# Shaping a nanobody to fit MqsR

The target is the bacterial mRNA interferase MqsR, and the binder is a 122-residue nanobody. Every structure and binding effect described here is inferred by computation, not observed in an experiment.

Target sequence: MTEKRKPTYDLDAVRAWARSSRFSITGSALRSAAALGFSSPDVVTAIQTIERKHFAKSMTSYADHREWQDVYHVPSEAGLLYVKFRADLVTEFLLLSFKEKSDG

Starting nanobody: QVQLVESGGGLVQAGGSLRLSCAASGSIISDYSVGWYRQAPGKQRELVAVILGGGSTYYADSVEGRSTISSDNAKNTVYLQLSSLKPEDTAVYYCNAKKYDPGRDRRVLDYWGQGTQVTVSS

Here is the predicted structure of the unmutated complex.
Amino acid sequence: MTEKRKPTYDLDAVRAWARSSRFSITGSALRSAAALGFSSPDVVTAIQTIERKHFAKSMTSYADHREWQDVYHVPSEAGLLYVKFRADLVTEFLLLSFKEKSDG
Amino acid sequence: QVQLVESGGGLVQAGGSLRLSCAASGSIISDYSVGWYRQAPGKQRELVAVILGGGSTYYADSVEGRSTISSDNAKNTVYLQLSSLKPEDTAVYYCNAKKYDPGRDRRVLDYWGQGTQVTVSS
Repeated sequence: MTEKRKPTYDLDAVRAWARSSRFSITGSALRSAAALGFSSPDVVTAIQTIERKHFAKSMTSYADHREWQDVYHVPSEAGLLYVKFRADLVTEFLLLSFKEKSDG
Repeated sequence: QVQLVESGGGLVQAGGSLRLSCAASGSIISDYSVGWYRQAPGKQRELVAVILGGGSTYYADSVEGRSTISSDNAKNTVYLQLSSLKPEDTAVYYCNAKKYDPGRDRRVLDYWGQGTQVTVSS
């Protein structure tokens, strides 16, 4: 597992993707968003608020060392959000995590 | 102010099907994320399925392929269709509605129904 302090993905592209018909979210991220009371538009809106200063790290997954995942800590009225996504060949990107950051 | 009333539970043979209904009053349910949870005796309550406001759906692994969650916004009702029922699906099923609200005393509105019993006999 590898980490770096530079985003792998262009944030403008991610924000545009989130507004597109290719927007895609994992079941775990969707469940966490539901627990926060977020609708699908609420998730998309939160992604639009991400700024470069919210970047936390880019990391490879344990299961695939070639798969980079960008992590952002995003302020919101629902608290500090842990937002993680990767590239996807079919959906352009894939939202992997959307939850309250709880590890303080 | 939101009331949720579950119905459609009952006794069913293994392999059978049921449709659970969650009728809402006091607010527009399509603005909410609506989940079905279940709790068997002696176990923790677990998420079965959820439909976000906006229509995206999630299913727990234990029911994926055997369940469908849907919304009828004109009737202000969310349904959970269960098929190929197993004795392990025996539980009280609860409807839950959540909505993010930046209001002063609450950040997430969170309403629960009273539950409906599903019993699957072998």

Numbering runs sequentially along each chain, without an antibody scheme. The nanobody sits against a target helix running from Gly27 to Leu36, and against nearby loops. Its CDR2 residues Val50, Leu52, Ser56 and Tyr58 cover target Gly27, Leu30, Arg31 and Ala34, while framework Leu47 also meets Arg31. From CDR3, Lys98 and Val108 rest on target Ala35 and Leu36, and Tyr100 reaches target Phe38, Glu77 and Ala78.

Each round makes one or more substitutions in the nanobody and is compared with the best design so far.

## Round 1: S33P

The S33P variant's engagement with the target likely intensifies. In CDR1, Ser33 lies against target Ala34 and hydrogen-bonds to the backbone of Phe38. Proline gives up that bond but fits against Ala34, Gly37, Phe38 and Ser39. Its compact, rigid ring seems to suit the turn where the helix ends, outweighing the additional loss of a backbone hydrogen bond between binder Gly53 and target Ser40. S33P is carried forward.

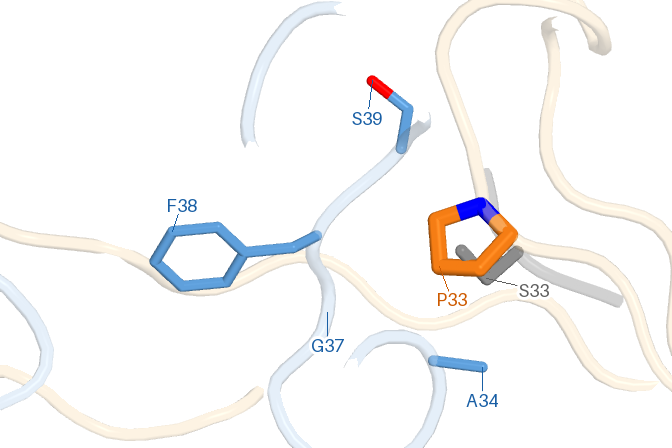
S33P beside target Ala34, Gly37, Phe38 and Ser39, with the old side chain gray, the new one orange and target residues blue. Each close-up shows one of several predicted models, with close polar atoms joined by dashes; the text follows the consensus of the predictions, so the two can differ.

## Round 2: P33M

For P33M, the computed verdict is a large loss. No reliable bound arrangement emerges, so there are no new contacts to read. Methionine is plausibly too long for the space that proline fills against the target's turn. Pro33 stays.

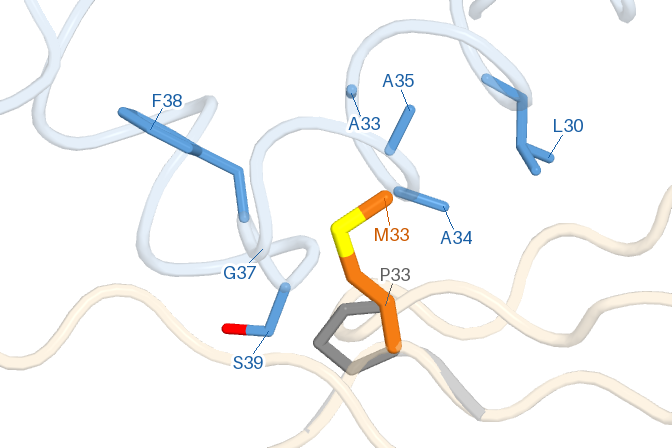
P33M overlaid on the earlier design's pose, near target Ala34, Gly37, Phe38 and Ser39.

## Round 3: G54S

The G54S change is predicted to hurt binding badly. Gly54 in CDR2 only grazes target Ser40, yet the serine variant cannot be placed with confidence. Contacts do not explain this, though the loop may need a backbone shape that glycine adopts most easily. Gly54 is retained.

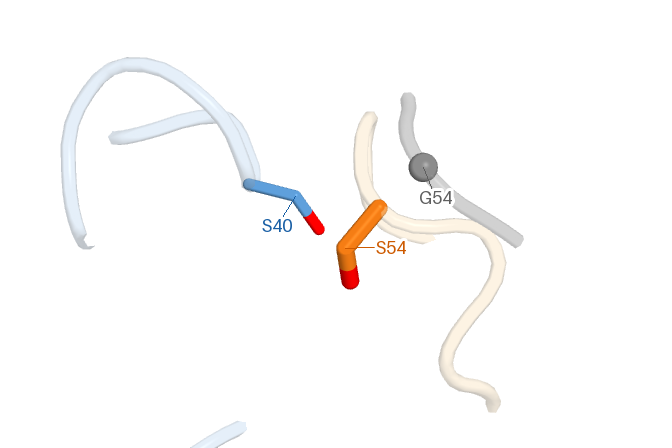
G54S overlaid on the earlier design's pose, near target Ser40.

## Round 4: R106K

R106K is predicted to preserve affinity. Arg106 in CDR3 merely brushes target Glu77, and lysine brushes Glu77 and Gly79. Exchanging one positive side chain for another at the rim appears to matter little, and Arg106 remains.

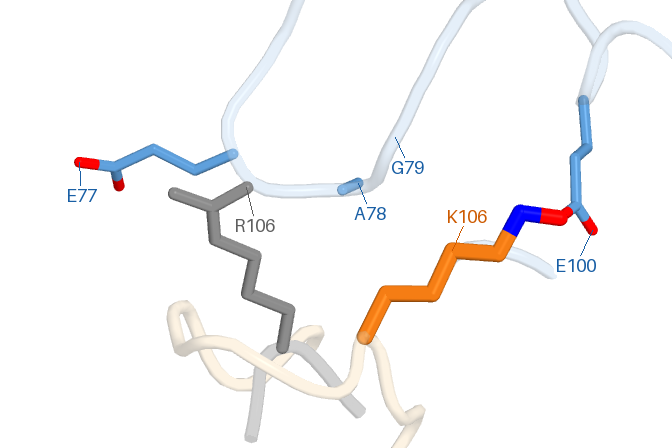
R106K near target Glu77, Ala78 and Gly79.

## Round 5: Y58W

Y58W strengthens modelled binding. Tyr58 lies over target Gly27, Leu30 and Arg31, and at this stage also hydrogen-bonds to Arg31. Tryptophan covers the same residues without that bond. Since glycine leaves the helix surface open, a broader ring can probably lie close and bury more of the neighbouring side chains. Y58W joins S33P.

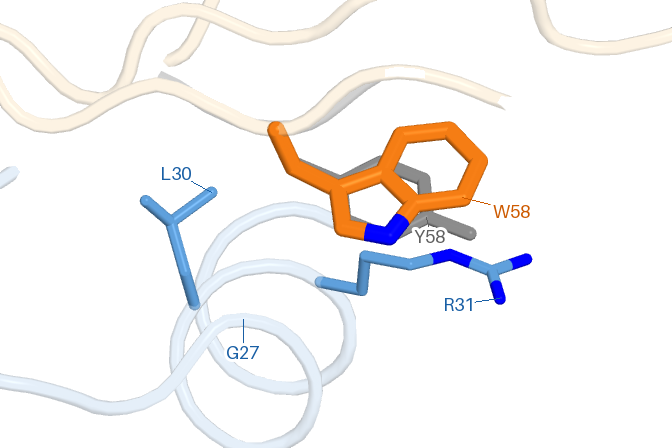
Y58W against target Gly27, Leu30 and Arg31.

## Round 6: S56L+T57N

With S56L+T57N in place, predicted binding is much stronger. Ser56 now only skims target Ile25 and Leu30, whereas leucine settles onto Phe23 and Ile25, a nonpolar patch on a target loop. Both threonine and asparagine at binder position 57 stay at the fringe of target Leu30.

Elsewhere, binder Leu47 and Tyr100 pick up contact with target Arg31 and Phe38 respectively, though Tyr100 loses a hydrogen bond to the Glu77 backbone. The new hydrophobic packing is a plausible explanation, but neither substitution is tested alone. Both are carried forward.

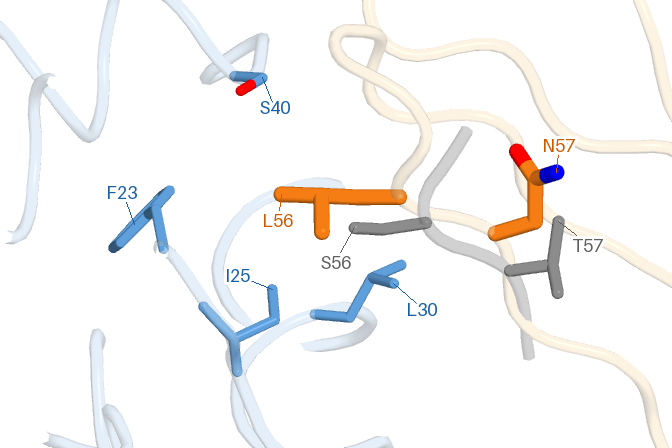
S56L+T57N near target Phe23, Ile25, Leu30 and Ser40.

## Round 7: L56F

The L56F variant's engagement with the target likely remains steady. Phenylalanine keeps leucine's contacts with target Phe23 and Ile25 and adds Ser24 and Leu30. Either hydrophobic side chain apparently covers the patch adequately, and touching more residues brings no clear benefit. Leu56 stays.

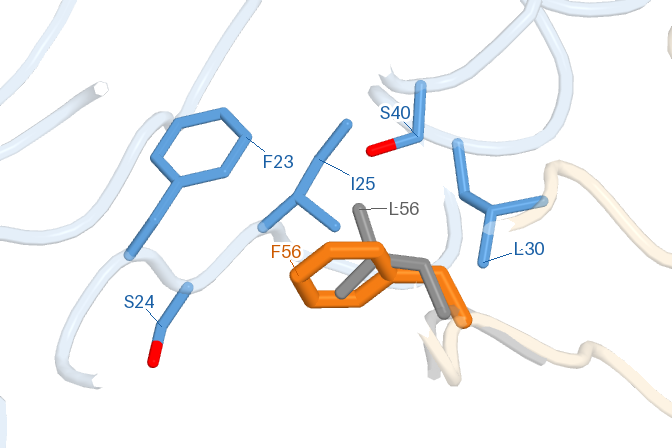
L56F beside target Phe23, Ser24, Ile25 and Leu30.

## Round 8: D31E+Y32A

The computed verdict on D31E+Y32A is neutral. Before and after, these CDR1 positions make only glancing contact, 31 with target Ser39 and Asp42, and 32 with Ser39. Even losing an aromatic ring is tolerated in this pair, which suggests that both positions are peripheral. The pair is not adopted.

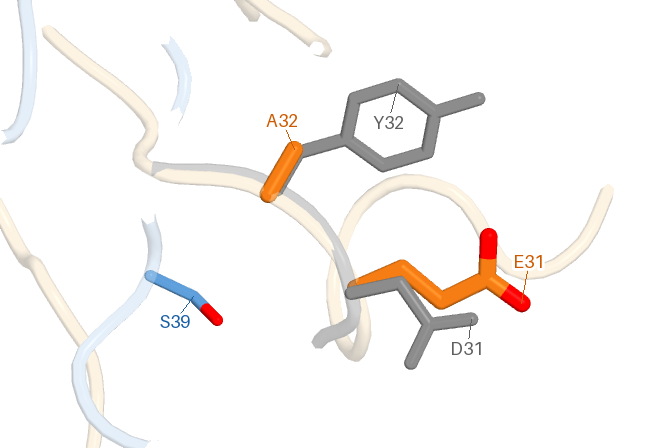
D31E+Y32A near target Ser39.

## Round 9: L52V+L56G

The L52V+L56G change is expected to hurt binding severely. Leu52 nestles among target Leu30, Ala33, Ala34, Ser39 and Ser40, and shares a backbone hydrogen bond with Ser40. The shorter valine loses both alanines and that bond, while glycine at 56 leaves target Phe23 and Ile25 uncovered. Binder Val50 and Trp58 also slip off target Leu30.

New hydrogen bonds from binder Tyr100 do not compensate. Lost nonpolar packing is the probable cause, although the blame cannot be divided between the substitutions. Both leucines are kept.

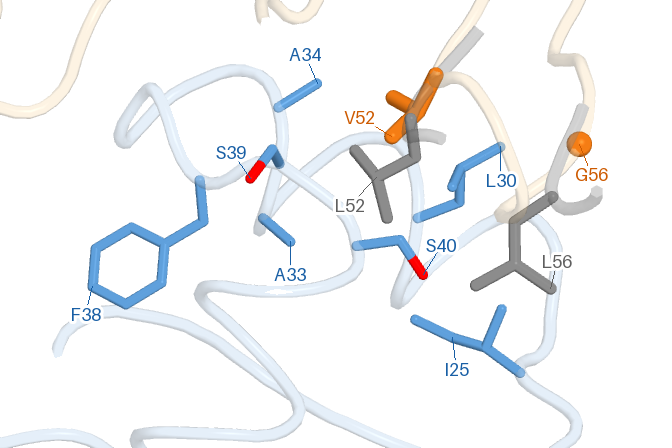
L52V+L56G among target Ile25, Leu30, Ala33, Ala34, Ser39 and Ser40.

## Round 10: W58V

W58V is predicted to reduce affinity sharply. Valine still meets target Gly27, Leu30 and Arg31, so the names of its partners do not explain the drop. The ranking of tryptophan over tyrosine over valine suggests that the area covered is what counts. Binder Leu52 and Tyr100 also lose their packing against target Ala33 and Phe38 respectively. Trp58 stays.

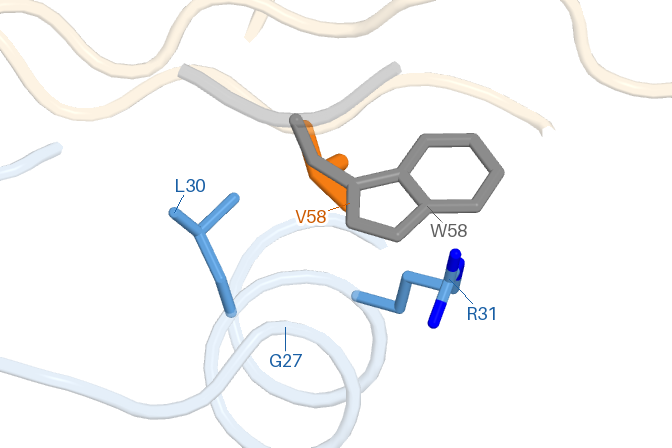
W58V against target Gly27, Leu30 and Arg31.

## Round 11: P33N

P33N greatly weakens modelled binding. Asparagine hydrogen-bonds to the backbone of target Ala34 and Phe38, but of proline's packing partners it keeps only Ala34. Binder Val50 and Leu52 lose contacts too. As with serine, hydrogen bonds seem a poor replacement for a close fit against the turn, so Pro33 remains.

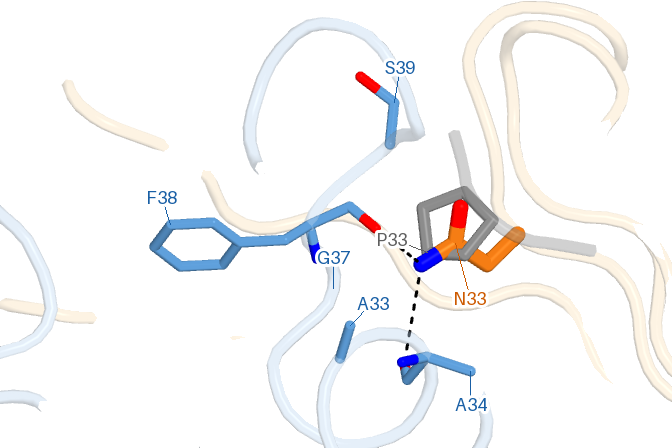
P33N beside target Ala34, Gly37, Phe38 and Ser39.

## Round 12: G53L

With G53L in place, predicted binding is far weaker. Gly53 in CDR2 sits lightly against target Ser40, and the leucine variant yields no trustworthy complex. A bulky side chain may crowd the target or distort the loop next to binder Leu52. Gly53 is retained.

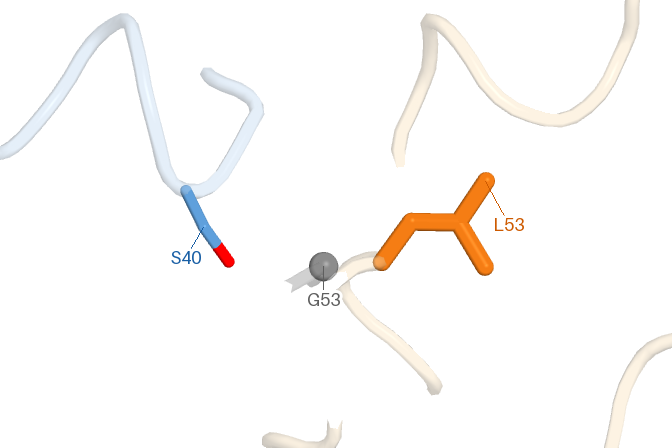
G53L near target Ser40.

## Round 13: L52E

The L52E variant's engagement with the target likely fades drastically, and no dependable pose is found. Glutamate would bring a charge into leucine's largely nonpolar seat among target Leu30, Ala33 and Ala34, where shedding its water is presumably costly. Leu52 stays.

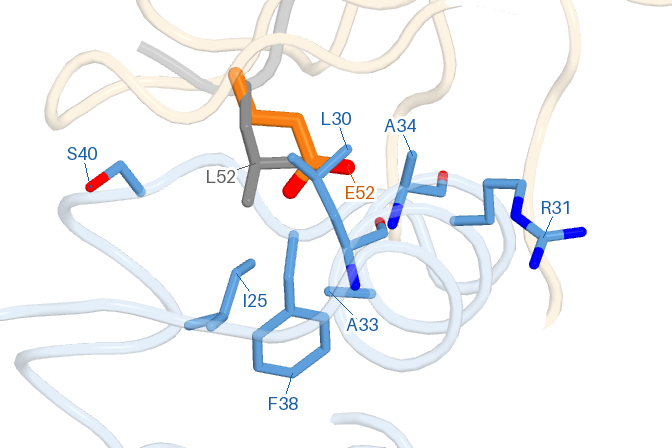
L52E overlaid on the earlier design's pose, near target Leu30, Ala33, Ala34 and Ser40.

## Round 14: L52S

For L52S, the computed verdict is a heavy loss. Serine keeps the backbone hydrogen bond to target Ser40 and adds another through its side chain. However, it packs only against target Leu30, which binder Trp58 now loses. The extra polar contact apparently cannot make up for an underfilled site, and Leu52 is kept.

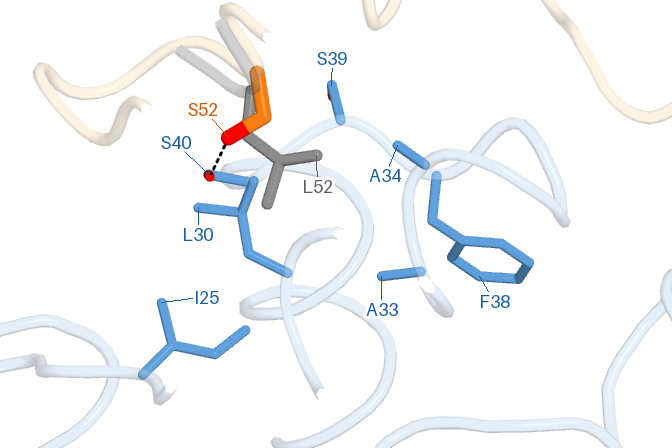
L52S among target Leu30, Ala33, Ala34, Ser39 and Ser40.

## Round 15: P33A

The P33A change is predicted to hurt binding considerably. Alanine reaches target Ala34 but misses Gly37, Phe38 and Ser39. CDR2 contacts shift as well, with Leu52 losing target Ala33 and Leu56 losing target Phe23. Being small and nonpolar is not enough here, which points to proline's particular shape and perhaps its rigidity. Pro33 stays.

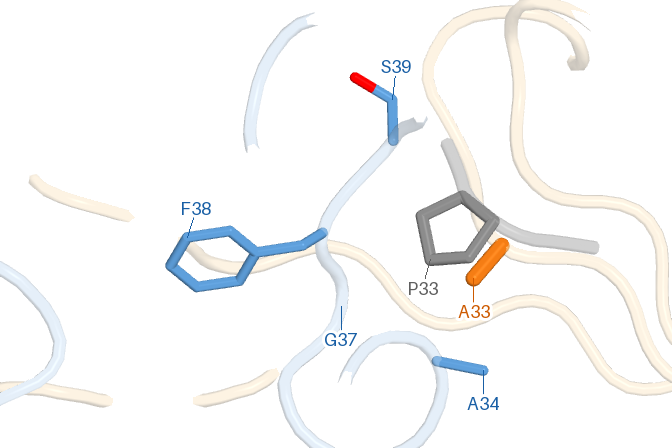
P33A beside target Ala34, Gly37, Phe38 and Ser39.

## Round 16: L52Y+N57T

L52Y+N57T is predicted to reduce affinity steeply, and no credible bound arrangement emerges. Tyrosine may be too large for leucine's place against the target helix. Asn57 has only slight contact with target Leu30, making its reversion the less obvious suspect, but the two effects are not separated. Neither substitution is kept.

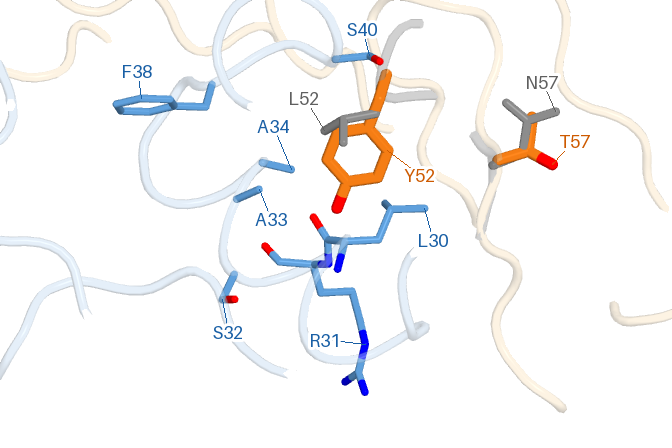
L52Y+N57T overlaid on the earlier design's pose, near target Leu30, Ala33, Ala34 and Ser40.

## The resulting design

The overall best is the round 6 design, carrying S33P+S56L+T57N+Y58W. It is predicted to bind far better than the starting nanobody, with a confidently modelled interface.

Final nanobody: QVQLVESGGGLVQAGGSLRLSCAASGSIISDYPVGWYRQAPGKQRELVAVILGGGLNWYADSVEGRSTISSDNAKNTVYLQLSSLKPEDTAVYYCNAKKYDPGRDRRVLDYWGQGTQVTVSS

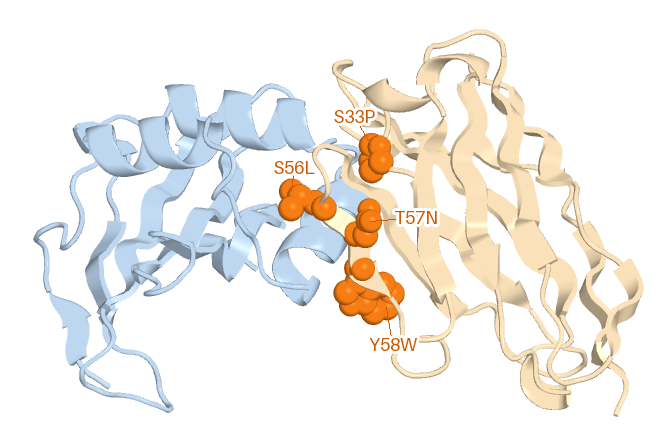
The whole final complex, with the target pale blue, the binder pale orange and side chains that differ from the start as orange spheres.

## What MqsR wants from a binder

The predictions favor close, largely nonpolar packing along the target helix and its flanking loops. On the binder, that means proline at 33 against the turn, leucine at 52 beside target Leu30, Ala33 and Ala34, and tryptophan at 58 over target Gly27, Leu30 and Arg31. At 56, leucine or phenylalanine covers target Phe23 and Ile25. Binder Leu47, Val50, Lys98, Tyr100 and Val108 complete the interface, though their preferences are untested.

The predictions also favor keeping the glycines at binder positions 53 and 54, while the changes tried at 31, 32 and 106 make little difference. They argue against charge or a poor size match at 52, a small side chain at 58, and trading snug packing at 33 or 52 for extra hydrogen bonds.